The target, a DUF58 domain-containing protein from unclassified Candidatus Omnitrophota: MANALTWLTPAFINRLEALQLSVKWVRAGNRLGGRFPINRRGSSVEFADYAAYCAGDDIRAIDWNLYARLDRLFVKTYKEEVALSVELLVDATPSMGLPSPEKFERAKRLAVSLGYVGLAGGHHVRLSWICAGSTPAGPWCHRRNDLFRLAELAAETGVDAQVSLADWMERAAITLRLRGGQAILITDGMSRPADFFRALHVLMVRNLEVKVIQVLTPQELHPARLLQGGRLVDSETGATHELAYTPAELERAVAEHNETLVRFCKRHGIPFARHRLDESLETFITKTLPVHGFLE

The starting design, a 79-residue minibinder: MKIEAEFEDKYKELFKLAIALAKGDTENGKKLRKKAIQAVVKLHKLIKESDDDDKNYYFFNIIRVVIAIAKFEQEDDDD

Backbone model:
């Protein structure tokens, strides 16, 4: 317990509090159903400004005192400050434990950190684990002090049985009764591209604001360094085994797979960022994520 | 070459081996490493000769197994 939380230093928590999740703002009135698609309780409404009345505006929004003074019709407009529902969807399939347990540990810390950014912003946050097992989604959290509850739940969670991302997402959309808001998918991206695309489509057709973070080791991105000369050596016998592909072919296959995922996300307006394990968590969150449309 | 059910079973078995190696299970580690090396050698040839649309996905997964093998050998050498 105590060691599982040592990474949450006061300095790091303060940095998270200076950040906010990037969200679309919904203007009051007829934004064509573009209100953030959520089922939410209680939200604060902040007055934004006055705008000249246009045909089709809600006449109940007219400021009759301003009309009395200026002899012109104005409507109040509001910046709709709503409590978002933030779904943190964390891949817990077996590939997240490869090449070592540190990858899943980093994914968990990333989820807890982004969860706290959501909590500090007044949002509701839930952790869900993508796996075939019966690992339940965590509870909805909404208080800053729930940071430690998120961290404890993450510390208790390990990788579990394999499941297709799309199959899991289809079931989760129903069983979790997605409340709208944001869905942040944290995965190593080791799904077949079609499975990955189908999974994201499930979220998009439900009007969720989807964001994707890929977590990889440097060795997974640049495997040529591990295959000096394209050979695999049995250290017990000294026997060598030639691989049928060159290091260059391997690097190209990795790059093409990853680029396929990136291109799909870009085409659909889905923010995508890649976290390498050799980059500090703090640097990724405070420097990389803001420039990729995750945080402000 | 197309992805056959037998290939998928061998691929799943390779993942189980890689997970065991990644956890540092030294009881059966040398045996597991030997099996993983043999599986990598066989499977990567089949993948390279394949014209399957998921070819790059399989290559990427083989890389993770190679990394797991390499990490296990470093730790095993301390014995």
């Amino acid at each position: 317990m105590a060691n599982a939380l040592t990474w949450l230093t006061p300095a790091f928590i303060n940095r998270l509090e200076a950040l906010q999740l990037s969200v679309k703002w919904v203007r009051a009135g007829n934004r064509l159903g573009g209100r953030f698609p959520i089922n939410r309780r209680g939200s604060s409404v902040e007055f934004a400004d006055y705008a000249a009345y246009c045909a089709g505006d809600d006449i109940r929004a007219i400021d009759w005192n301003l009309y009395a003074r200026l002899d012109r019709l104005f409507v109040k407009t509001y910046k709709e400050e709503v409590a978002l529902s933030v779904e943190l969807l964390v891949d817990a399939t077996p590939s997240m434990g490869l090449p070592s347990p540190e990858k899943f540990e980093r994914a968990k810390r990333l989820a807890v950190s982004l969860g706290y950014v959501g909590l500090a912003g007044g949002h509701h946050v839930r952790l869900s684990w993508i796996c075939a097992g019966s690992t339940p989604a965590g509870p909805w959290c909404h208080r800053r002090n729930d940071l430690f509850r998120l961290a404890e739940l993450a510390a208790e969670t390990g990788v579990d049985a394999q499941v297709s991302l799309a199959d899991w997402m289809e079931r989760a959309a129903i069983t979790l009764r997605l409340r709208g808001g944001q869905a942040i998918l944290i995965t190593d991206g080791m799904s077949r591209p079609a499975d990955f695309f189908r999974a994201l489509h499930v979220l998009m057709v439900r009007n969720l604001e989807v964001k994707v973070i890929q977590v990889l080791t440097p060795q997974e991105l640049h495997p040529a360094r591990l295959l000096q000369g394209g050979r695999l050596v049995d250290s017990e016998t000294g026997a060598t085994h030639e691989l049928a592909y060159t290091p260059a072919e391997l690097e190209r296959a990795v790059a093409e797979h990853n680029e396929t995922l990136v291109r799909f996300c870009k085409r659909h307006g889905i923010p995508f960022a890649r976290h390498r394990l050799d980059e500090s968590l703090e640097t990724f969150i405070t420097k990389t994520l803001p420039v990729h449309g995750f945080l402000e | 070459m197309k992805i056959e059910a037998e290939f998928e079973d061998k691929y799943k078995e390779l993942f189980k081996l890689a997970i065991a190696l990644a956890k540092g299970d030294t009881e059966n580690g040398k045996k597991l490493r030997k099996k993983a090396i043999q599986a990598v050698v066989k499977l990567h040839k089949l993948i390279k000769e394949s014209d399957d649309d998921d070819k790059n996905y399989y290559f990427f997964n083989i890389i993770r197994v190679v990394i797991a093998i390499a990490k296990f050998e470093q730790e095993d050498d301390d014995d």

The site ran from the target's P94–K103 stretch, past M190–R192 and L216–L227, to a strand and helix spanning H241–N258. The binder laid its third helix across it, flanked by the other two. Residues numbered 94 and above below are the target's, and the rest are the binder's. All structures and binding effects were computed, not measured, and may be mistaken.

The first candidate combined K48→I, A68→I and E73→Q. K48 had paired with E249 and hydrogen-bonded to the A244 backbone, while A68 grazed P99 and E73 grazed V233 and S235. Predicted affinity came back flat, so the parent stayed. I48 kept only its packing, I68 reached P99 and Q73 bonded to the V233 backbone, so gains may have offset losses.

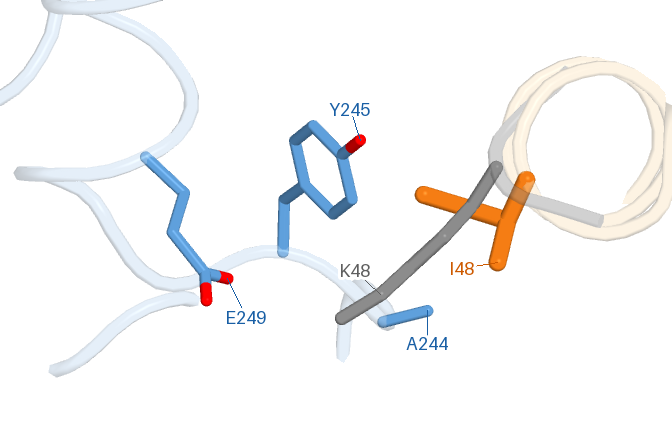
K48→I beside target A244, Y245 and E249, with the old side chain gray, the new one orange and target residues blue. Here and below, any dashes link polar atoms that lie close in one sampled model; the description keeps to bonds found in a majority of the models.

Next came K48→R with Y57→S, replacing the same lysine and a tyrosine that lay on M190, S191, R192 and H257. For this variant, predicted affinity held steady, and it was set aside. R48 only packed on A244 and S57 hardly reached the target, which suggests that neither original side chain was essential.

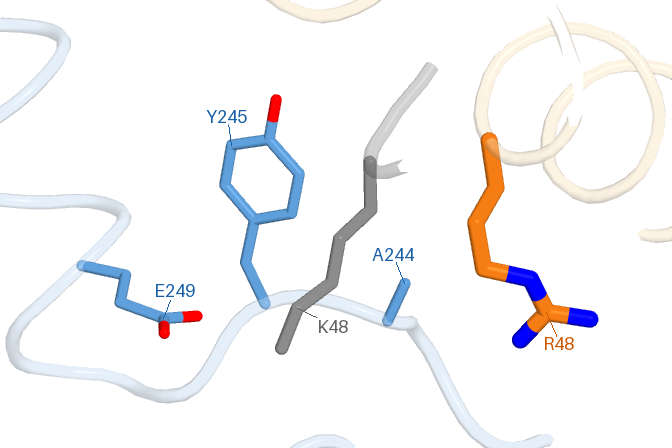
K48→R beside target A244, Y245 and E249.

K45→W, N56→Y and R64→Y followed. K45 had brushed A244, N56 had touched A253 and bonded to E256, and R64 had sat among S95, L98 and M190, paired with E220 but close to the positive K103. Modelled binding seemed far weaker than the parent's. No reliable pose emerged; three new aromatic rings may simply have been too bulky.

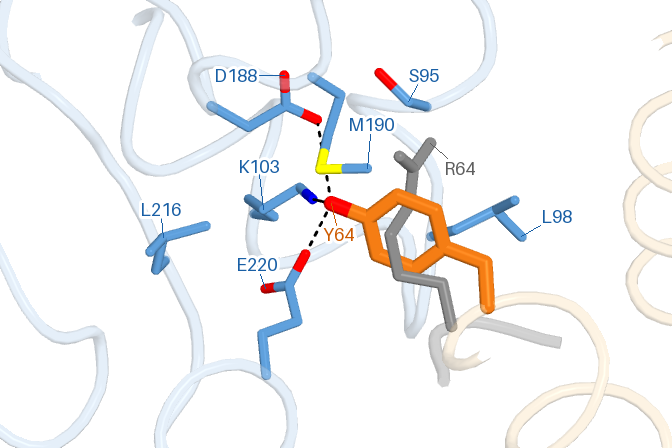
R64→Y among target S95, L98, K103, M190 and E220.

Another candidate paired R64→Q, at that same position, with F15→T, removing a ring that rested on L98. The affinity prediction went up, and this became the parent. T15 packed on P94, while Q64 hydrogen-bonded to D188 and E220 and still packed on L98 and M190. A neutral amide plausibly satisfies these acids without repelling K103, though T15 may share the credit.

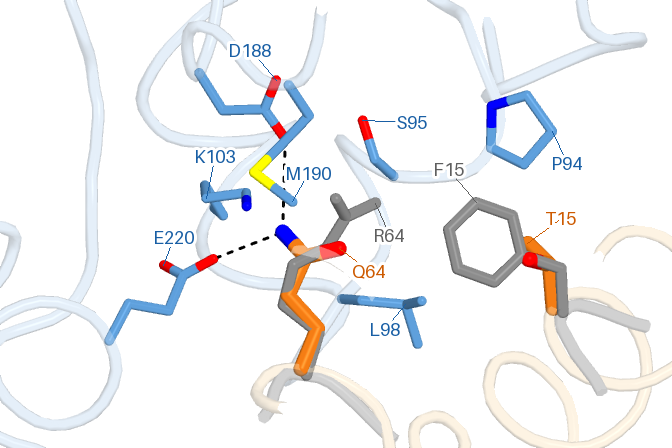
R64→Q and F15→T near target P94, L98, K103, D188 and E220.

F59→Y, Q64→Y and E73→S then altered a phenylalanine on Y245 and A253, the new glutamine, and a glutamate at the rim. Predicted affinity declined sharply, and the parent was kept. Y59 lost Y245, S73 made no lasting contact, and Y64 lost both hydrogen bonds to the acids. Tyrosine at 64 had now featured in two large drops, so it probably fits this polar spot badly.

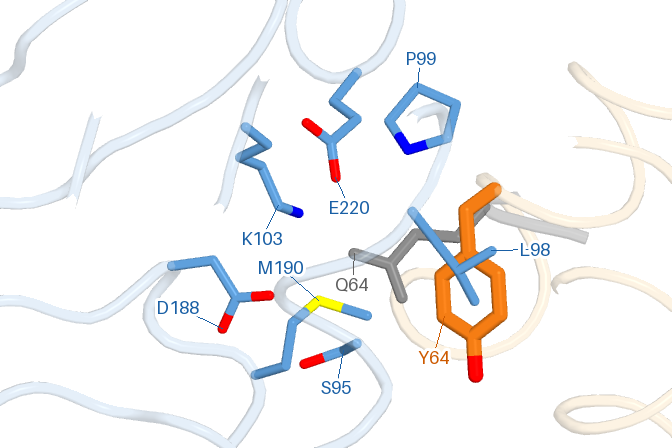
Q64→Y among target L98, D188, M190 and E220.

The next mutations were E8→F, A22→V and K23→N. E8 had paired with R192, A22 had skimmed G97–P101, and K23 had just reached P101. Computed binding looked weaker than the parent's. F8 found no steady partner, N23 still only grazed P101, and V22 pressed on S100 and P101. The lost salt bridge or crowding by valine could be responsible.

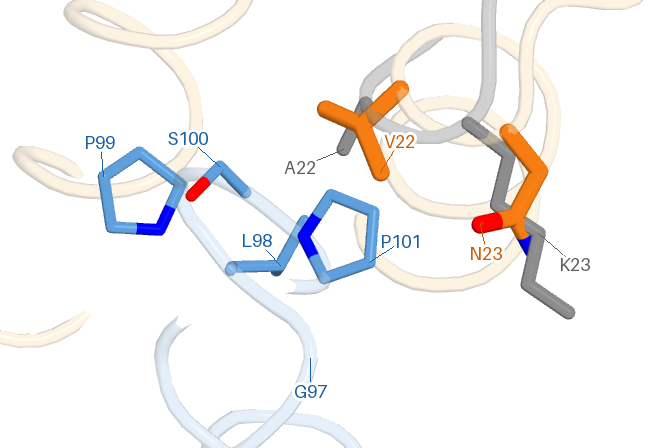
A22→V and K23→N along target G97–P101.

I19→L, Q38→K and H44→Y came together. I19 had packed on P94 and L98, Q38 had no steady contact, and H44 had lain along L243–Y245, bonded to the A244 backbone. The predicted affinity rose, and all three were carried forward. L19 added G97, K38 stayed clear of the target, and Y44 bonded to the backbone of both A244 and Y245. The longer ring may reach those backbone groups better, although its effect was not isolated.

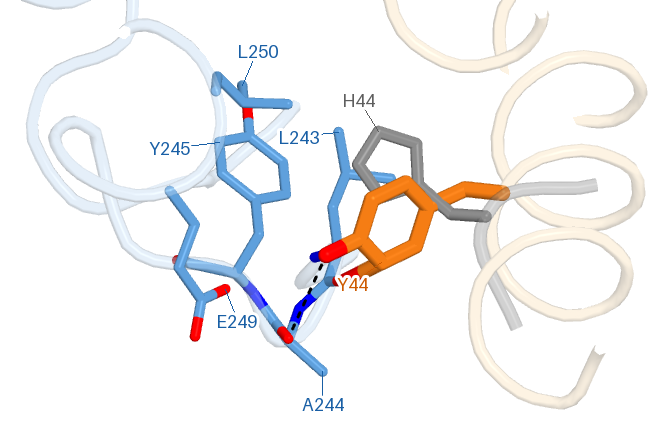
H44→Y beside target L243, A244 and Y245.

In the third helix, N56→P, N61→H and V66→L replaced the asparagine at A253 and E256, another beside M190, and a valine on L227. For this variant, predicted affinity improved, making it the parent. P56 packed on A253, E256 and H257, H61 bonded to the M190 backbone, and L66 bridged L227 and L243. Proline often suits the start of a helix, and the two larger residues probably filled spare room.

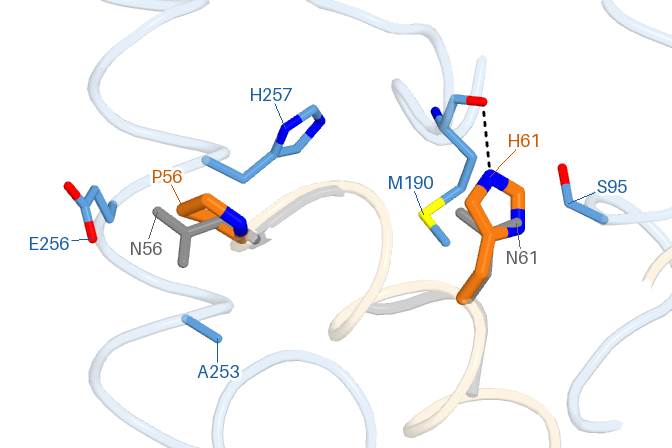
N56→P and N61→H near target M190, A253, E256 and H257.

I37→L, L66→W and I67→M reworked the hydrophobic contacts. I37 had touched L232, L66 had spanned L227 and L243, and I67 had nestled among P99, Q219, E220, L226 and L227. Binding was predicted to be weaker than the parent's. L37 lost contact, W66 traded L243 for L232, and M67 traded E220 for P223. Shape seemed to matter here as well as hydrophobicity.

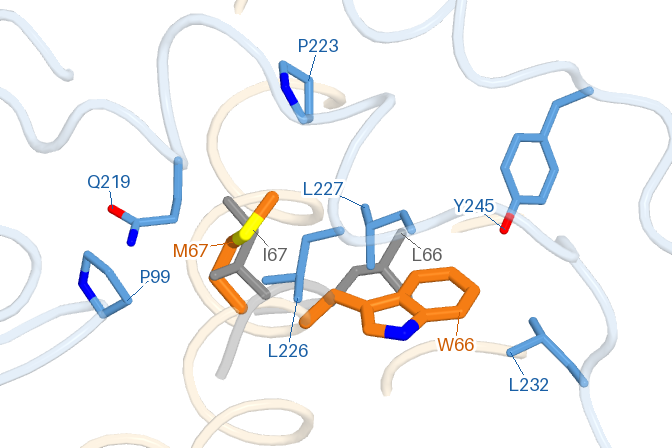
I67→M and L66→W among target P99, Q219, P223, L226, L227 and L232.

E4→D and A68→N changed a glutamate that by now packed and paired with R192, and the alanine near P99. The affinity prediction fell steeply, leaving the parent in place. D4 kept the salt bridge without the packing, and N68 bonded to the P99 backbone. Meanwhile the H61–M190 and Q64–D188 hydrogen bonds vanished. Asparagine may have disturbed the helix's seating, but these contacts hardly explain so large a drop.

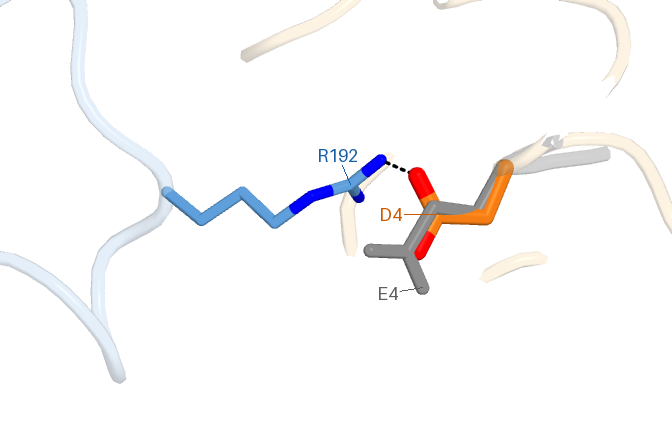
E4→D beside target R192.

A22→V returned alongside R33→Y and I67→V, affecting the alanine by G97–P101, an arginine grazing V233, and the well-enclosed isoleucine. Predicted affinity declined, and the candidate was dropped. V22 again pressed on S100 and P101, Y33 bonded to the V233 backbone, and the shorter V67 lost E220 and L227. Both V22 and replacement of I67 had accompanied a decline before, so either could be the cause.

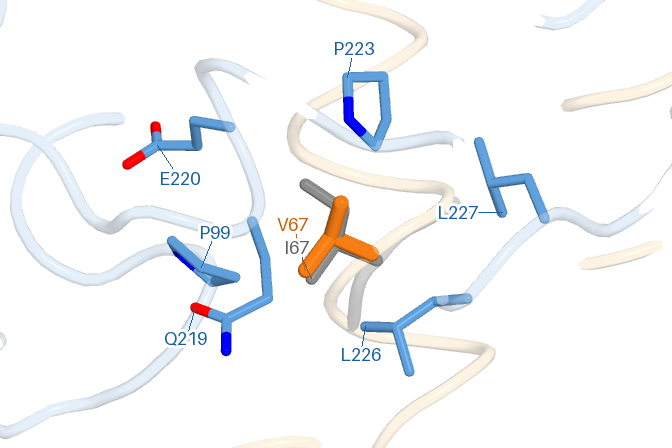
I67→V among target P99, Q219, E220, L226 and L227.

K34→A and A68→V involved residues that only brushed D234 and P99, respectively. Modelled binding seemed level with the parent's, which was retained. A34 remained marginal and V68 packed on P99. As with isoleucine earlier, a hydrophobic residue at 68 appeared tolerated but unrewarded.

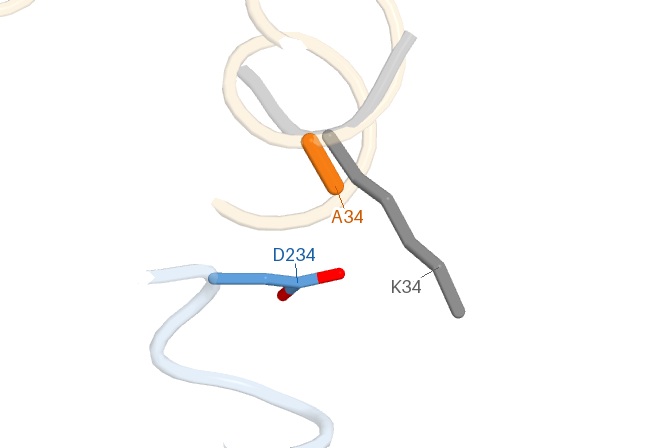
K34→A near target D234.

A68→V was also combined with I63→A, trimming a residue that packed on P223 and L250. The predicted affinity came out about even, so nothing was adopted. A63 still touched both partners, and V68 reached L98 and P99. The helix probably runs close enough to the target here for a methyl group to serve.

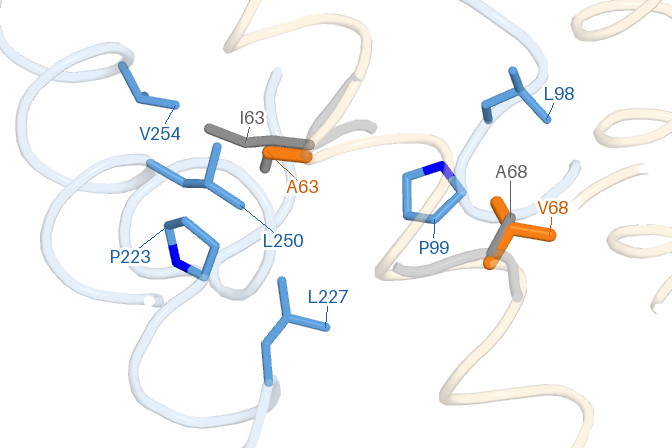
I63→A and A68→V near target L98, P99, P223 and L250.

F59→M, F60→M and A70→K followed. F59 had rested on A253, F60 on M190, L216, E220, V254 and H257, and A70 on L226. Predicted affinity held steady, and the parent stood. M59 and K70 kept their partners, while M60 retained M190, V254 and H257. Flexible hydrophobic chains could apparently stand in for the rings.

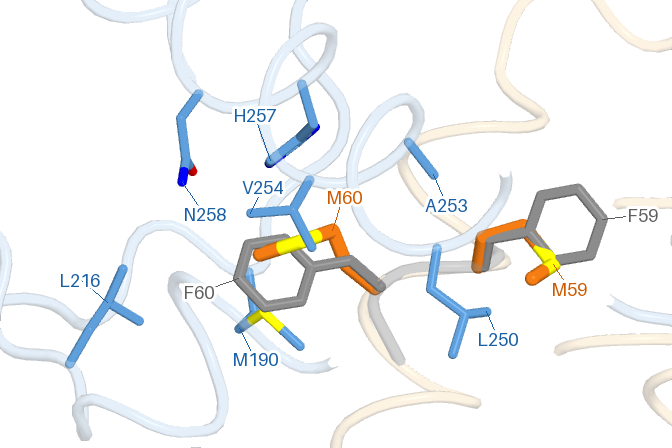
F60→M and F59→M among target M190, L216, A253, V254 and H257.

E4→Q and E73→S removed two negative charges, one paired with R192 and one by then without a steady partner. Computed binding looked much like the parent's, and neither was kept. Q4 packed on R192 and hydrogen-bonded to it, while S73 made no lasting contact. Charge at 4 therefore seemed dispensable, and S73 an unlikely cause of the earlier drop.

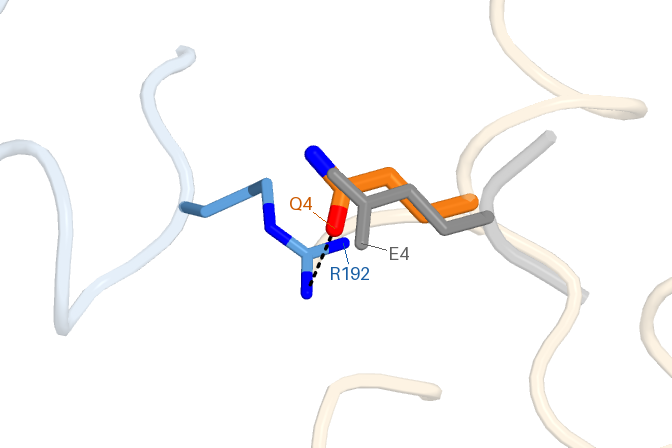
E4→Q beside target R192.

The best design overall carried F15→T, I19→L, Q38→K, H44→Y, N56→P, N61→H, R64→Q and V66→L. It was predicted to bind far better than the start, with a confidently modelled interface.

Its sequence: MKIEAEFEDKYKELTKLALALAKGDTENGKKLRKKAIKAVVKLYKLIKESDDDDKPYYFFHIIQVLIAIAKFEQEDDDD

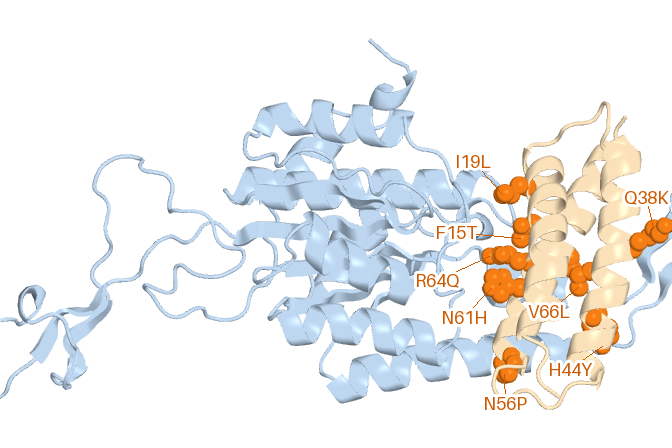
The final complex, with the target pale blue, the binder pale orange and side chains that differ from the start as orange spheres.

The predictions favor a third helix that is hydrophobic at 59, 60, 63, 66 and 67, with a compact, neutral hydrogen-bonding residue, glutamine, at 64 facing D188 and E220 beside K103. Leucine at 66 and isoleucine at 67 appear to suit the L226–L227 patch, whereas 59 and 60 tolerate methionine and 63 alanine. Around that core they favor proline at 56, leucine at 19 against P94 and L98, and Y44 and H61 bonding to the target's backbone, although each arrived with other mutations. Position 4 can meet R192 with glutamate or glutamine. On the same grouped evidence, they argue against tyrosine at 64, valine at 22, reshaping 66 and 67, and above all adding several aromatics at once or pairing aspartate at 4 with asparagine at 68.